An arginine projects from one helix of the target, an acylphosphatase from Alphaproteobacteria, and both chains of the starting antibody Fv met around it. All structures and effects described here were computed from models of the interface, not measured by experiment.

The target sequence was: MSKLSRRYFVTGRVQGVGYRYWATTRAKALNLVGWVRNRRDGRVEILAYGEKSDLDSLGQDLHAGPEAAQVDAVEEGPVTPEEAELAAGATKFSQTPTL

The starting Fv was: VH: EVQLVESGGGLVQPGGSLRLSCAASGFTFSSYDMNWVRQAPGKGLEWVSWITKRGTVTYYADSVKGRFTISRDNAKNSLSLQMNSLRDEDTAVYYCARASTKYPALSLEVWGQGTTVTVSS VL: DIQMTQSPSSVSASVGDRVTITCRASQGIGSLLAWYQQKPGKAPKFLIYAADNLESGVPSRFSGSGSGTDFTLTISSLQPEDFATYYCLQDKSRPMTFGGGTKVEIK

Predicted complex (target, then binder):
């Protein structure tokens, strides 16, 4: 019904294996906006905005990843009101620089 | 070359149990999510269950949740479906299927030939 | 759960005819729809992914279209080997769900 923002952290063999590109294409297909990035700690981080059912589907899908990925865990993280507002204003789903 | 071969089907009475197996060859089994799909005689296709590459996350259709268990052994290139508390409506051909990796799809790309389960008194 | 309504349930057509099969999703699924062909006694064959992408080895007379809730499989010139039942599948969310099937019969 209403749209919301959700943050996911993905742990495993998920950097350097095409995971961000895969996540971007899947999120777009789910009608989600937001972004995906590598973290210096080895995780992949996603902030996504859209319908709850689409976000739930993304969360399930993140356990899969592309052929070369091996996902250990997908954890939901907090989203500040400021981050939620920025995500809600996004018009696409994109990759952003590593932090 | 890429092949999935199901086995373990047969005749079983209601309330009984059966374990299905699916042998995979011609591809790196541990790189793919796997699924079970069934088809009752003269009926359409029904998705049954899904398991991730590592076997750490599973999902089941409501019609089988609590009775069926999907598992995989990546060292043996095998997928399994343990079926307990079987009912007449579980009578079907059971297919194992490999999930697609063609972006953005997660569709069922490669199918086995199926194994038949008949639940009858 | 997303319900997939497929129509017609059957169609009779002659070799060379254009055949159109439709699927309607109970809620928006973007382009996350696949099409399968199944011949009697055989496993389903993967035809189309992501609504309009033809799987390798599938004849070019098959095409898919649509997005959102309404999707179409078209066979531009029906051939004798196309006698089969066709299914759509949504792969947006689990449980993934199939349409009820469309049986294509050659006159």
């Amino acid at each position: 019904m209403s749209k919301l923002s959700r943050r996911y952290f993905v742990t495993g063999r998920v950097q350097g294996v095409g995971y961000r590109y895969w996540a971007t294409t899947r999120a777009k297909a789910l009608n989600l906006v937001g972004w995906v990035r590598n973290r210096r700690d080895g995780r992949v981080e996603i902030l996504a905005y859209g319908e709850k059912s689409d976000l739930d589907s993304l969360g399930q899908d993140l356990h899969a990843g592309p052929e070369a990925a091996q996902v250990d865990a997908v954890e939901e993280g907090p989203v500040t009101p400021e981050e939620a507002e920025l995500a809600a204003g996004a018009t696409k789903f994109s990759q952003t620089p590593t932090l | 070359e890429v092949q999935l071969v199901e086995s373990g089907g047969g005749l079983v009475q209601p309330g009984g149990s059966l374990r299905l197996s699916c042998a995979a060859s011609g591809f790196t089994f541990s790189s793919y999510d796997m699924n079970w799909v069934r088809q009752a005689p003269g009926k359409g296709l029904e998705w049954v269950s899904w398991i991730t590459k590592r076997g750490t996350v599973t999902y089941y259709a409501d019609s089988v949740k609590g009775r069926f268990t999907i598992s995989r052994d990546n060292a043996k290139n095998s997928l399994s479906l343990q079926m307990n508390s079987l009912r007449d409506e579980d009578t079907a051909v059971y297919y194992c299927a490999r999930a697609s990796t063609k972006y953005p799809a997660l569709s069922l790309e490669v199918w086995g030939q199926g194994t038949t389960v008949t639940v009858s008194s | 759960d997303i319900q997939m309504t497929q129509s017609p349930s059957s169609v009779s057509a002659s070799v060379g005819d254009r055949v159109t099969i439709t699927c309607r999703a109970s809620q928006g699924i973007g382009s996350l729809l696949a099409w399968y062909q199944q011949k009697p006694g055989k496993a389903p064959k993967f035809l189309i992914y992501a609504a309009d992408n033809l799987e390798s080895g599938v004849p070019s007379r098959f095409s898919g279209s649509g997005s959102g809730t309404d999707f179409t499989l078209t066979i531009s010139s029906l051939q004798p080997e196309d006698f089969a039942t066709y299914y759509c599948l949504q792969d947006k969310s689990r449980p993934m769900t199939f349409g009820g099937g469309t049986k294509v019969e050659i006159k």

Numbering is sequential along each chain and follows no antibody scheme. Initially, heavy-chain CDR-H3 and the light chain surrounded target Arg26, while CDR-H1 and CDR-H2 lay along the target from Gln60 to Asp72. Basic binder residues paired with target Asp54, Asp61 and Asp72.

As a result of heavy-chain p.Leu106Tyr and light-chain p.Leu32Val, much predicted affinity was lost. Both leucines had rested against target Arg26, and the mutant could not be placed reliably. A bulky ring on one side and a shortened side chain on the other may have spoiled that fit.

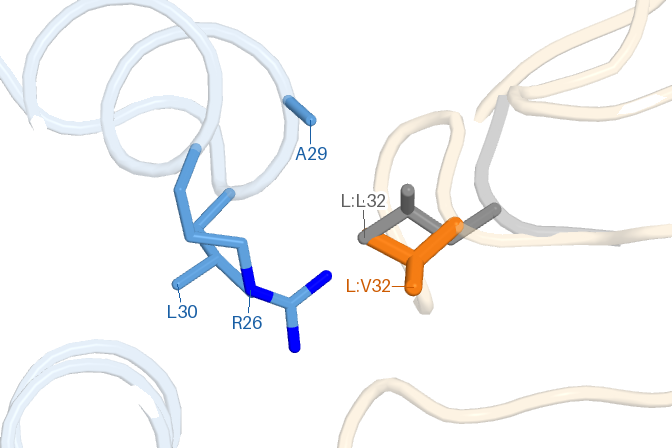
Light-chain p.Leu32Val is shown with the old side chain in gray, the new one in orange, and target Arg26, Ala29 and Leu30 in blue. Dashes in these pictures mark polar contacts in a single prediction; the discussion ignores those that don't recur across predictions.

Modelling heavy-chain p.Val57Leu with light-chain p.Gly30Leu suggested poorer binding. Heavy-chain Leu57 kept target His63 and reached Gln60, while light-chain Leu30 settled against target Leu30 and Asn31. These added contacts did not explain the decline.

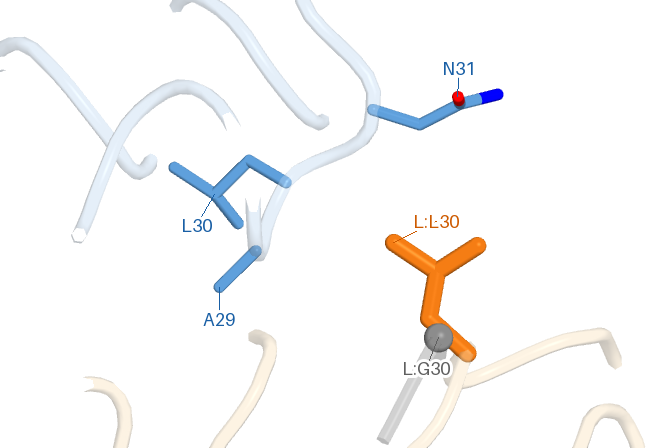
Light-chain p.Gly30Leu is shown beside target Ala29, Leu30 and Asn31.

Predicted affinity after heavy-chain p.Ser30Leu and p.Tyr103Glu increased, and this mutant became the baseline. Heavy-chain Leu30 lay against target Gln70, which the serine had only grazed, and hydrogen-bonded to it through its own backbone. Heavy-chain Glu103 retained the tyrosine's contacts with target Tyr21, Trp22 and Thr25 but left Pro66. The firmer hold on target Gln70 plausibly helped, although neither mutation was tested alone.

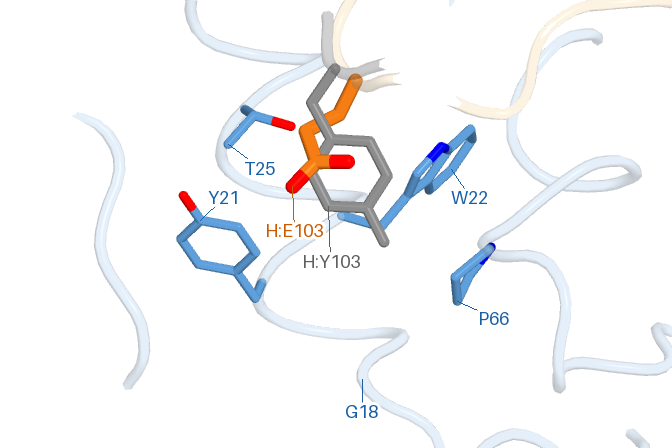
Heavy-chain p.Tyr103Glu is shown with target Tyr21, Trp22, Thr25 and Pro66.

Following heavy-chain p.Arg54Gly and light-chain p.Leu32Ile, the modelled complex was far less stable. Glycine removed the CDR-H2 salt bridge to target Asp72, and heavy-chain Tyr32 lost its hydrogen bond to target Glu67. The isoleucine added contact with target Leu30, apparently without compensating.

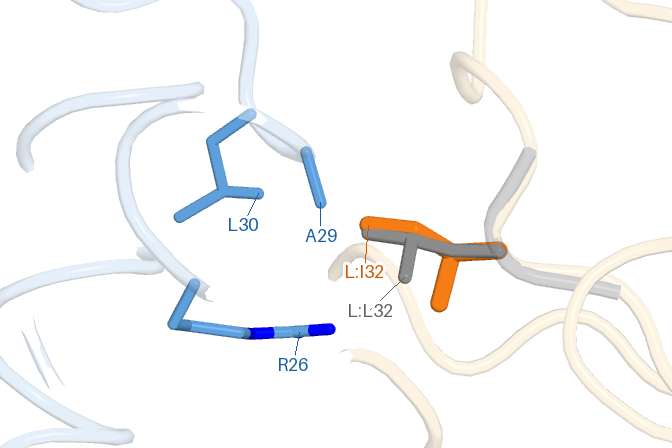
Light-chain p.Leu32Ile is shown against target Arg26, Ala29 and Leu30.

With heavy-chain p.Leu106Ile and light-chain p.Lys92Gly, computed affinity fell sharply. The isoleucine stayed on target Arg26 but no longer reached Asp61, and the glycine gave up both packing against target Leu30 and a salt bridge to Asp54. Lysine probably suited this spot because it offered a nonpolar stem and a charged tip.

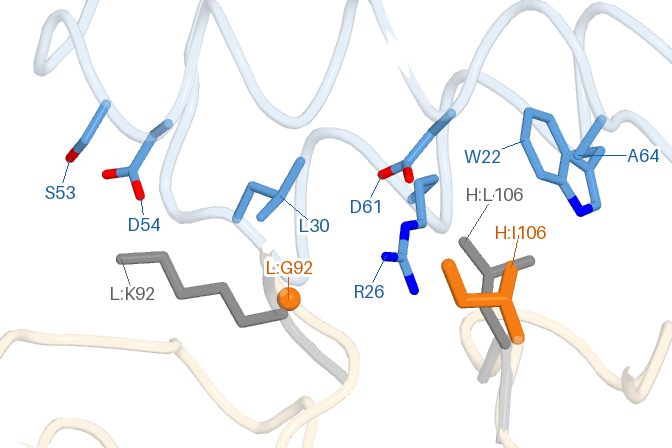
Light-chain p.Lys92Gly and heavy-chain p.Leu106Ile are shown among target Arg26, Leu30, Asp54 and Asp61.

Evaluating heavy-chain p.Arg54Trp with light-chain p.Arg94Asn gave a prediction of much poorer binding and no trustworthy structure. The arginines had formed salt bridges to target Asp72 and Asp61, respectively, which neutral replacements could not supply.

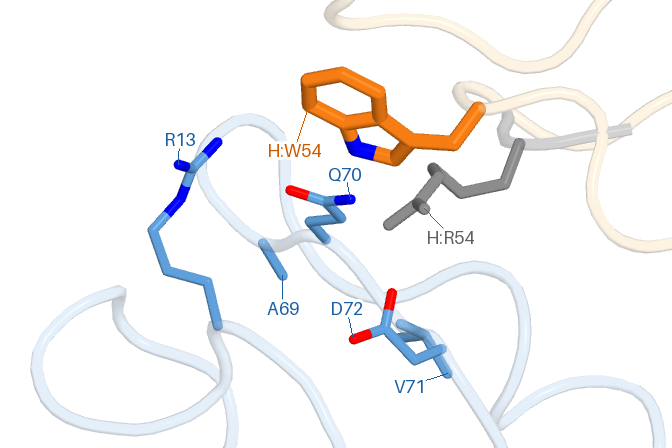
Heavy-chain p.Arg54Trp is shown near target Gln70, Val71 and Asp72.

Expected affinity after heavy-chain p.Tyr59Phe and light-chain p.Leu32Ile decreased greatly relative to the baseline. Phenylalanine preserved the contact with target Gln60, and isoleucine again reached target Leu30. However, target Arg26 lost its hydrogen bond to the backbone of light-chain Lys92 and lay near the like charge of light-chain Arg94. These conservative mutations may therefore have acted through their neighbours.

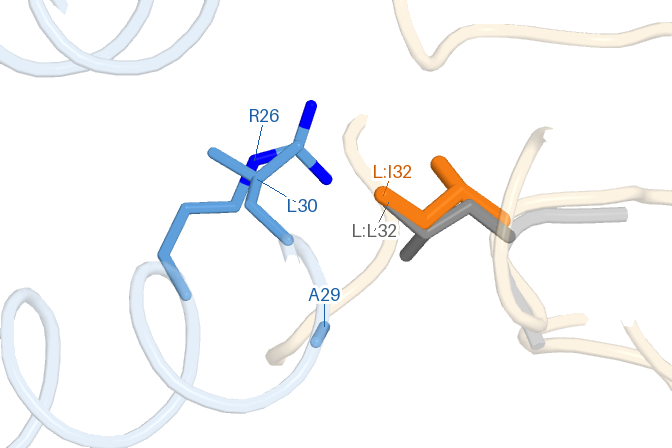
Light-chain p.Leu32Ile is drawn with target Arg26, Ala29 and Leu30.

Following light-chain p.Ser31Lys and p.Ser93Asn, the complex was predicted to be about equally stable, and the baseline was retained. Light-chain position 31 made no lasting target contact in either form. The asparagine turned a marginal contact with target Ser57 into a hydrogen bond, perhaps worth little more than the bonds to water it replaced.

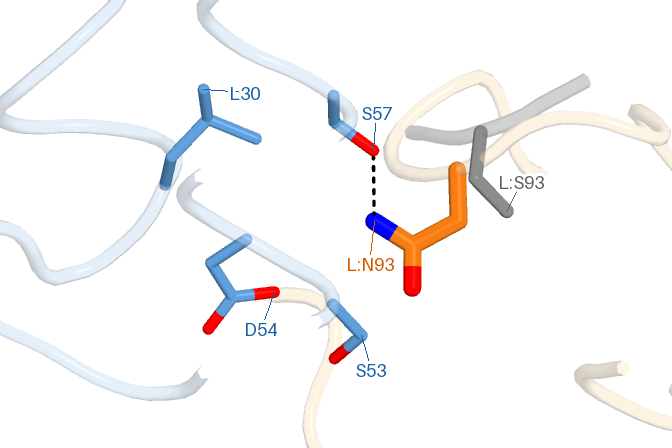
Light-chain p.Ser93Asn is shown beside target Ser53, Asp54 and Ser57.

As a result of heavy-chain p.Thr101Tyr and light-chain p.Arg94Thr, predicted affinity was reduced. The tyrosine gained packing against target Pro66 and Glu67, while the threonine exchanged the salt bridge to target Asp61 for a hydrogen bond to Gln60. The lost charge pair probably outweighed these gains.

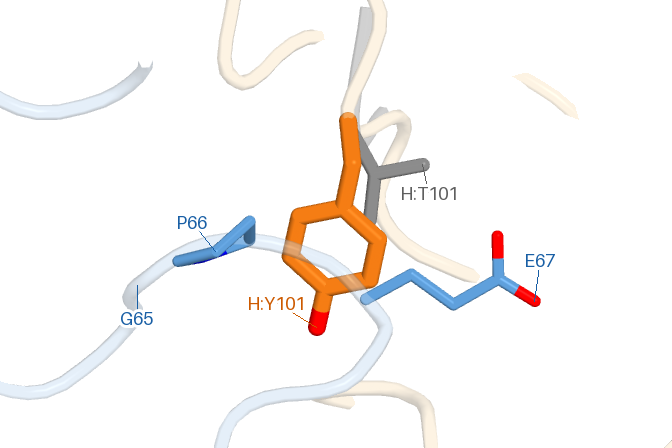
Heavy-chain p.Thr101Tyr is shown with target Gly65, Pro66 and Glu67.

Modelling heavy-chain p.Tyr32Asp and p.Glu103Ser suggested far poorer binding. The tyrosine had both packed against and hydrogen-bonded to target Glu67, whereas aspartate made no stable contact and may have been repelled. The serine formed hydrogen bonds to target Thr25 and the backbone of Trp22, which did not rescue the mutant.

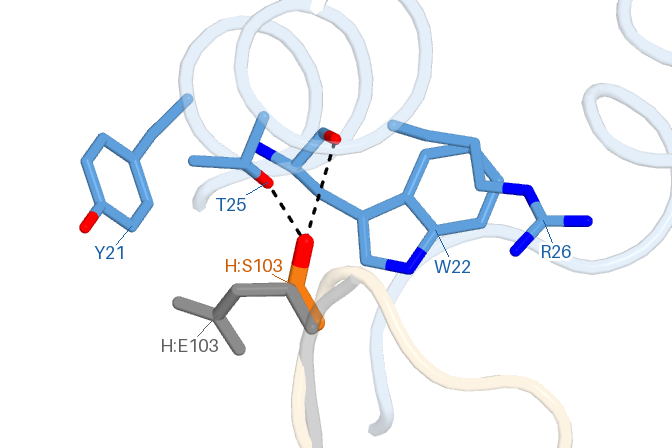
Heavy-chain p.Glu103Ser is shown against target Tyr21, Trp22, Thr25 and Arg26.

Computed affinity after heavy-chain p.Arg54Asn and light-chain p.Gly30Glu decreased. Asparagine bonded to the backbone of target Val71 instead of pairing with Asp72. The glutamate touched target Ala29 and Leu30 but brought negative charge near target Asp54, so both mutations seemed ill matched to this acidic surface.

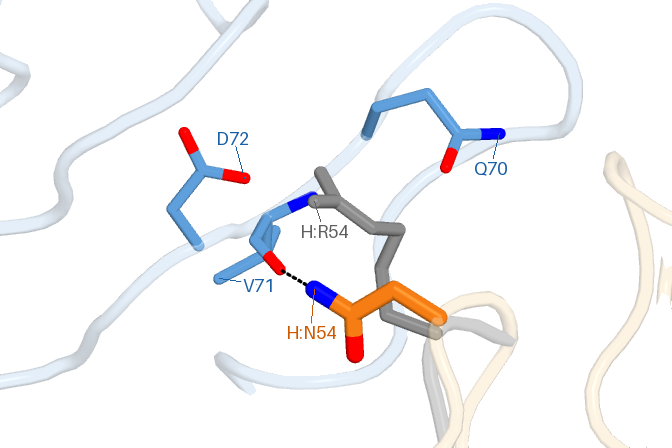
Heavy-chain p.Arg54Asn is shown beside target Gln70, Val71 and Asp72.

Following heavy-chain p.Tyr32Arg and p.Lys53Ile, the predicted complex was much less stable and its geometry uncertain. The lysine had donated hydrogen bonds to the target backbone at Ala64, Pro66 and Ala69, which an isoleucine side chain cannot do. Removing the tyrosine from target Glu67 may have added to the loss.

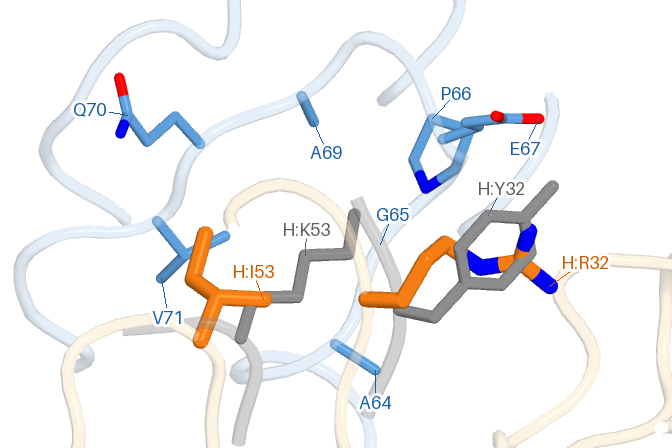
Heavy-chain p.Lys53Ile and p.Tyr32Arg are shown around target Ala64, Pro66, Glu67 and Ala69.

With heavy-chain p.Ser31Tyr and light-chain p.Leu32Val, a great deal of expected affinity was lost. Tyrosine still touched target Glu67 but lacked the serine's hydrogen bond to its backbone, and neighbouring heavy-chain Leu30 came away from target Gln70. Valine kept the leucine's partners, which pointed to crowding in CDR-H1 without excluding a cost from the shorter side chain.

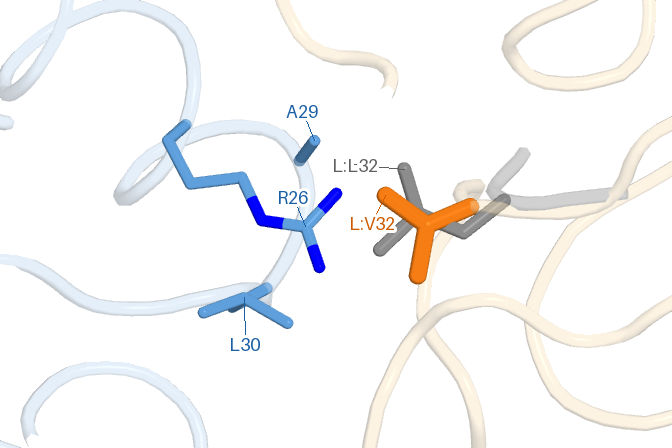
Light-chain p.Leu32Val is drawn with target Arg26, Ala29 and Leu30.

Calculations on heavy-chain p.Ala105Asp with light-chain p.Lys92Ile predicted poorer binding. The aspartate, like the alanine, only brushed target Arg26. Isoleucine maintained packing against target Leu30 but forfeited the salt bridge to Asp54, suggesting that nonpolar contact alone was insufficient there.

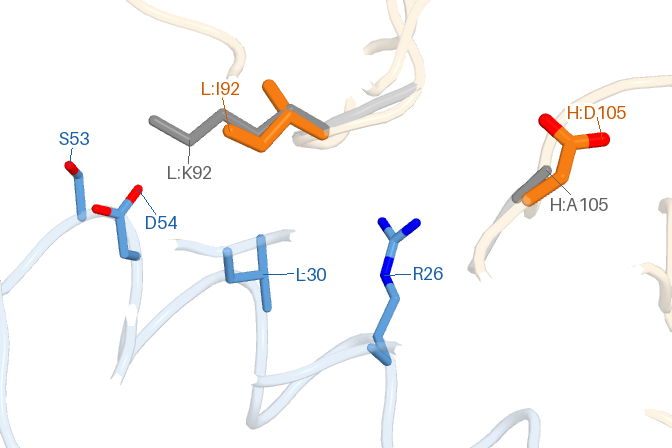
Light-chain p.Lys92Ile and heavy-chain p.Ala105Asp are shown with target Arg26, Leu30, Ser53 and Asp54.

Predicted affinity after heavy-chain p.Ala105Ser and light-chain p.Ser93Arg increased, and both mutations entered the baseline. Where serine had only skimmed target Ser57, light-chain Arg93 hydrogen-bonded to target Ser53 and formed a salt bridge with Asp54. Heavy-chain Ser105 had no persistent target contact, making the added positive charge the likelier, though unproven, cause.

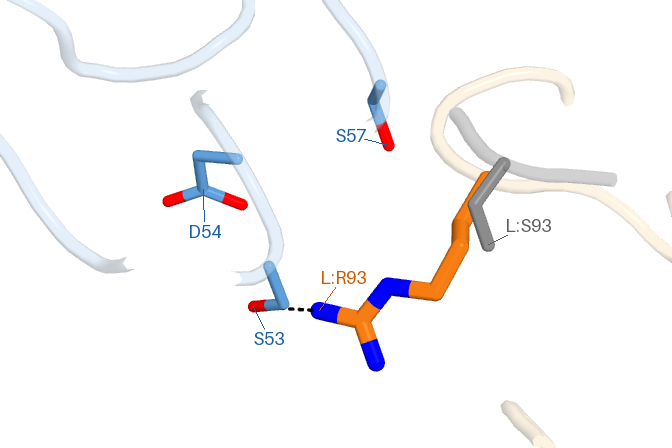
Light-chain p.Ser93Arg is shown beside target Ser53, Asp54 and Ser57.

Following heavy-chain p.Thr52His and p.Thr101Val, the modelled complex was far less stable. Histidine stayed against target His63 and added a bond to its backbone, while valine lost faint contacts with target Gly65 and Glu67. Heavy-chain Leu30 also released target Gln70, and heavy-chain Ser31 lost its bond to target Glu67, so the mutations may have displaced CDR-H1.

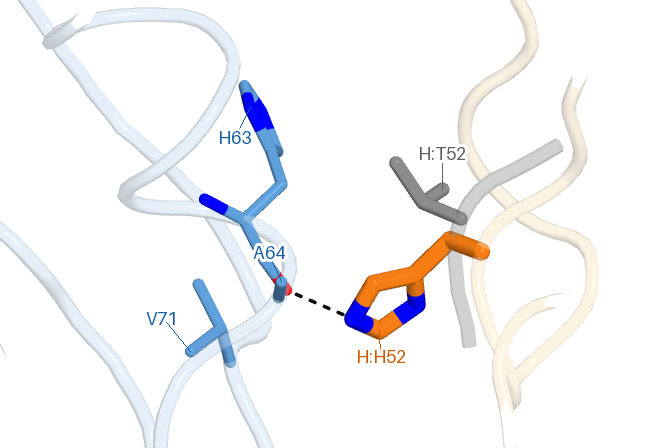
Heavy-chain p.Thr52His is shown near target His63, Ala64 and Val71.

As a result of heavy-chain p.Lys53Phe and p.Arg54Trp, computed affinity dropped steeply, and no dependable binding arrangement emerged. The aromatic side chains could presumably replace neither the lysine's bonds to the target backbone nor the arginine's pairing with target Asp72.

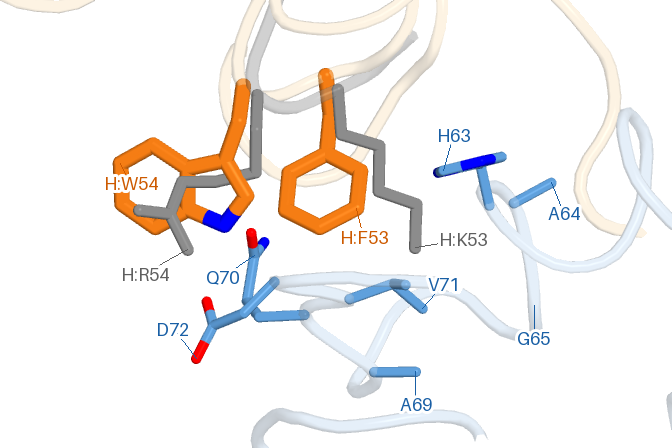
Heavy-chain p.Lys53Phe and p.Arg54Trp are superimposed on the baseline pose, near target Ala64, Ala69, Gln70 and Asp72.

Modelling heavy-chain p.Arg54Lys with light-chain p.Met96Tyr suggested better binding, and both were kept. Lysine preserved the salt bridge to target Asp72 and leaned on Gln70. The tyrosine just reached target Arg26 and Asp61, where methionine had made no consistent contact, and light-chain Asp91 gained a salt bridge to target Arg26. The ring may have helped organise that pairing, but its contribution was not isolated.

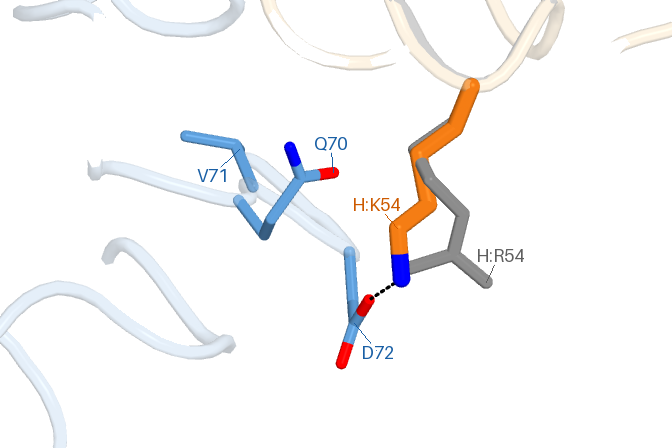
Heavy-chain p.Arg54Lys is shown with target Gln70, Val71 and Asp72.

This last mutant was the best overall, with a confidently modelled interface and far better predicted binding than the start. It carried heavy-chain p.Ser30Leu, p.Arg54Lys, p.Tyr103Glu and p.Ala105Ser, with light-chain p.Ser93Arg and p.Met96Tyr.

Its sequence was: VH: EVQLVESGGGLVQPGGSLRLSCAASGFTFLSYDMNWVRQAPGKGLEWVSWITKKGTVTYYADSVKGRFTISRDNAKNSLSLQMNSLRDEDTAVYYCARASTKEPSLSLEVWGQGTTVTVSS VL: DIQMTQSPSSVSASVGDRVTITCRASQGIGSLLAWYQQKPGKAPKFLIYAADNLESGVPSRFSGSGSGTDFTLTISSLQPEDFATYYCLQDKRRPYTFGGGTKVEIK

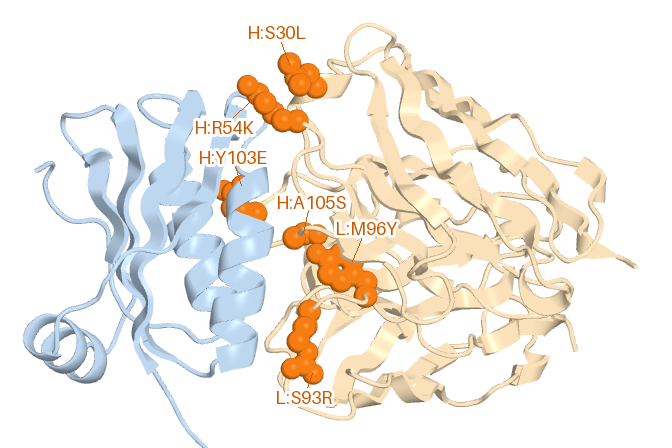
The final complex is shown with the target in pale blue, the binder in pale orange and the side chains that differ from the start as orange spheres.

Taken together, the predictions favoured positive charge opposite the target's aspartates: lysine or arginine at heavy-chain position 54 for target Asp72, light-chain Lys92 for target Asp54, and light-chain Arg94 for target Asp61, with light-chain Arg93 alongside at target Ser53. Along the target from Ala64 to Gln70, they favoured heavy-chain Lys53 as a donor to the backbone, small polar heavy-chain Ser31 and aromatic Tyr32 at target Glu67, and heavy-chain Leu30 at target Gln70. Target Arg26 was best accommodated by heavy-chain Pro104 and Leu106 and light-chain Leu32, with light-chain Asp91 supplying the opposite charge.

Because mutations came in pairs, each positional preference remained an inference. The predictions nevertheless weighed against removing salt bridges, placing acidic residues near target Asp54 or Glu67, enlarging heavy-chain positions 31 and 52, and replacing the leucines around target Arg26, even with isoleucine or valine.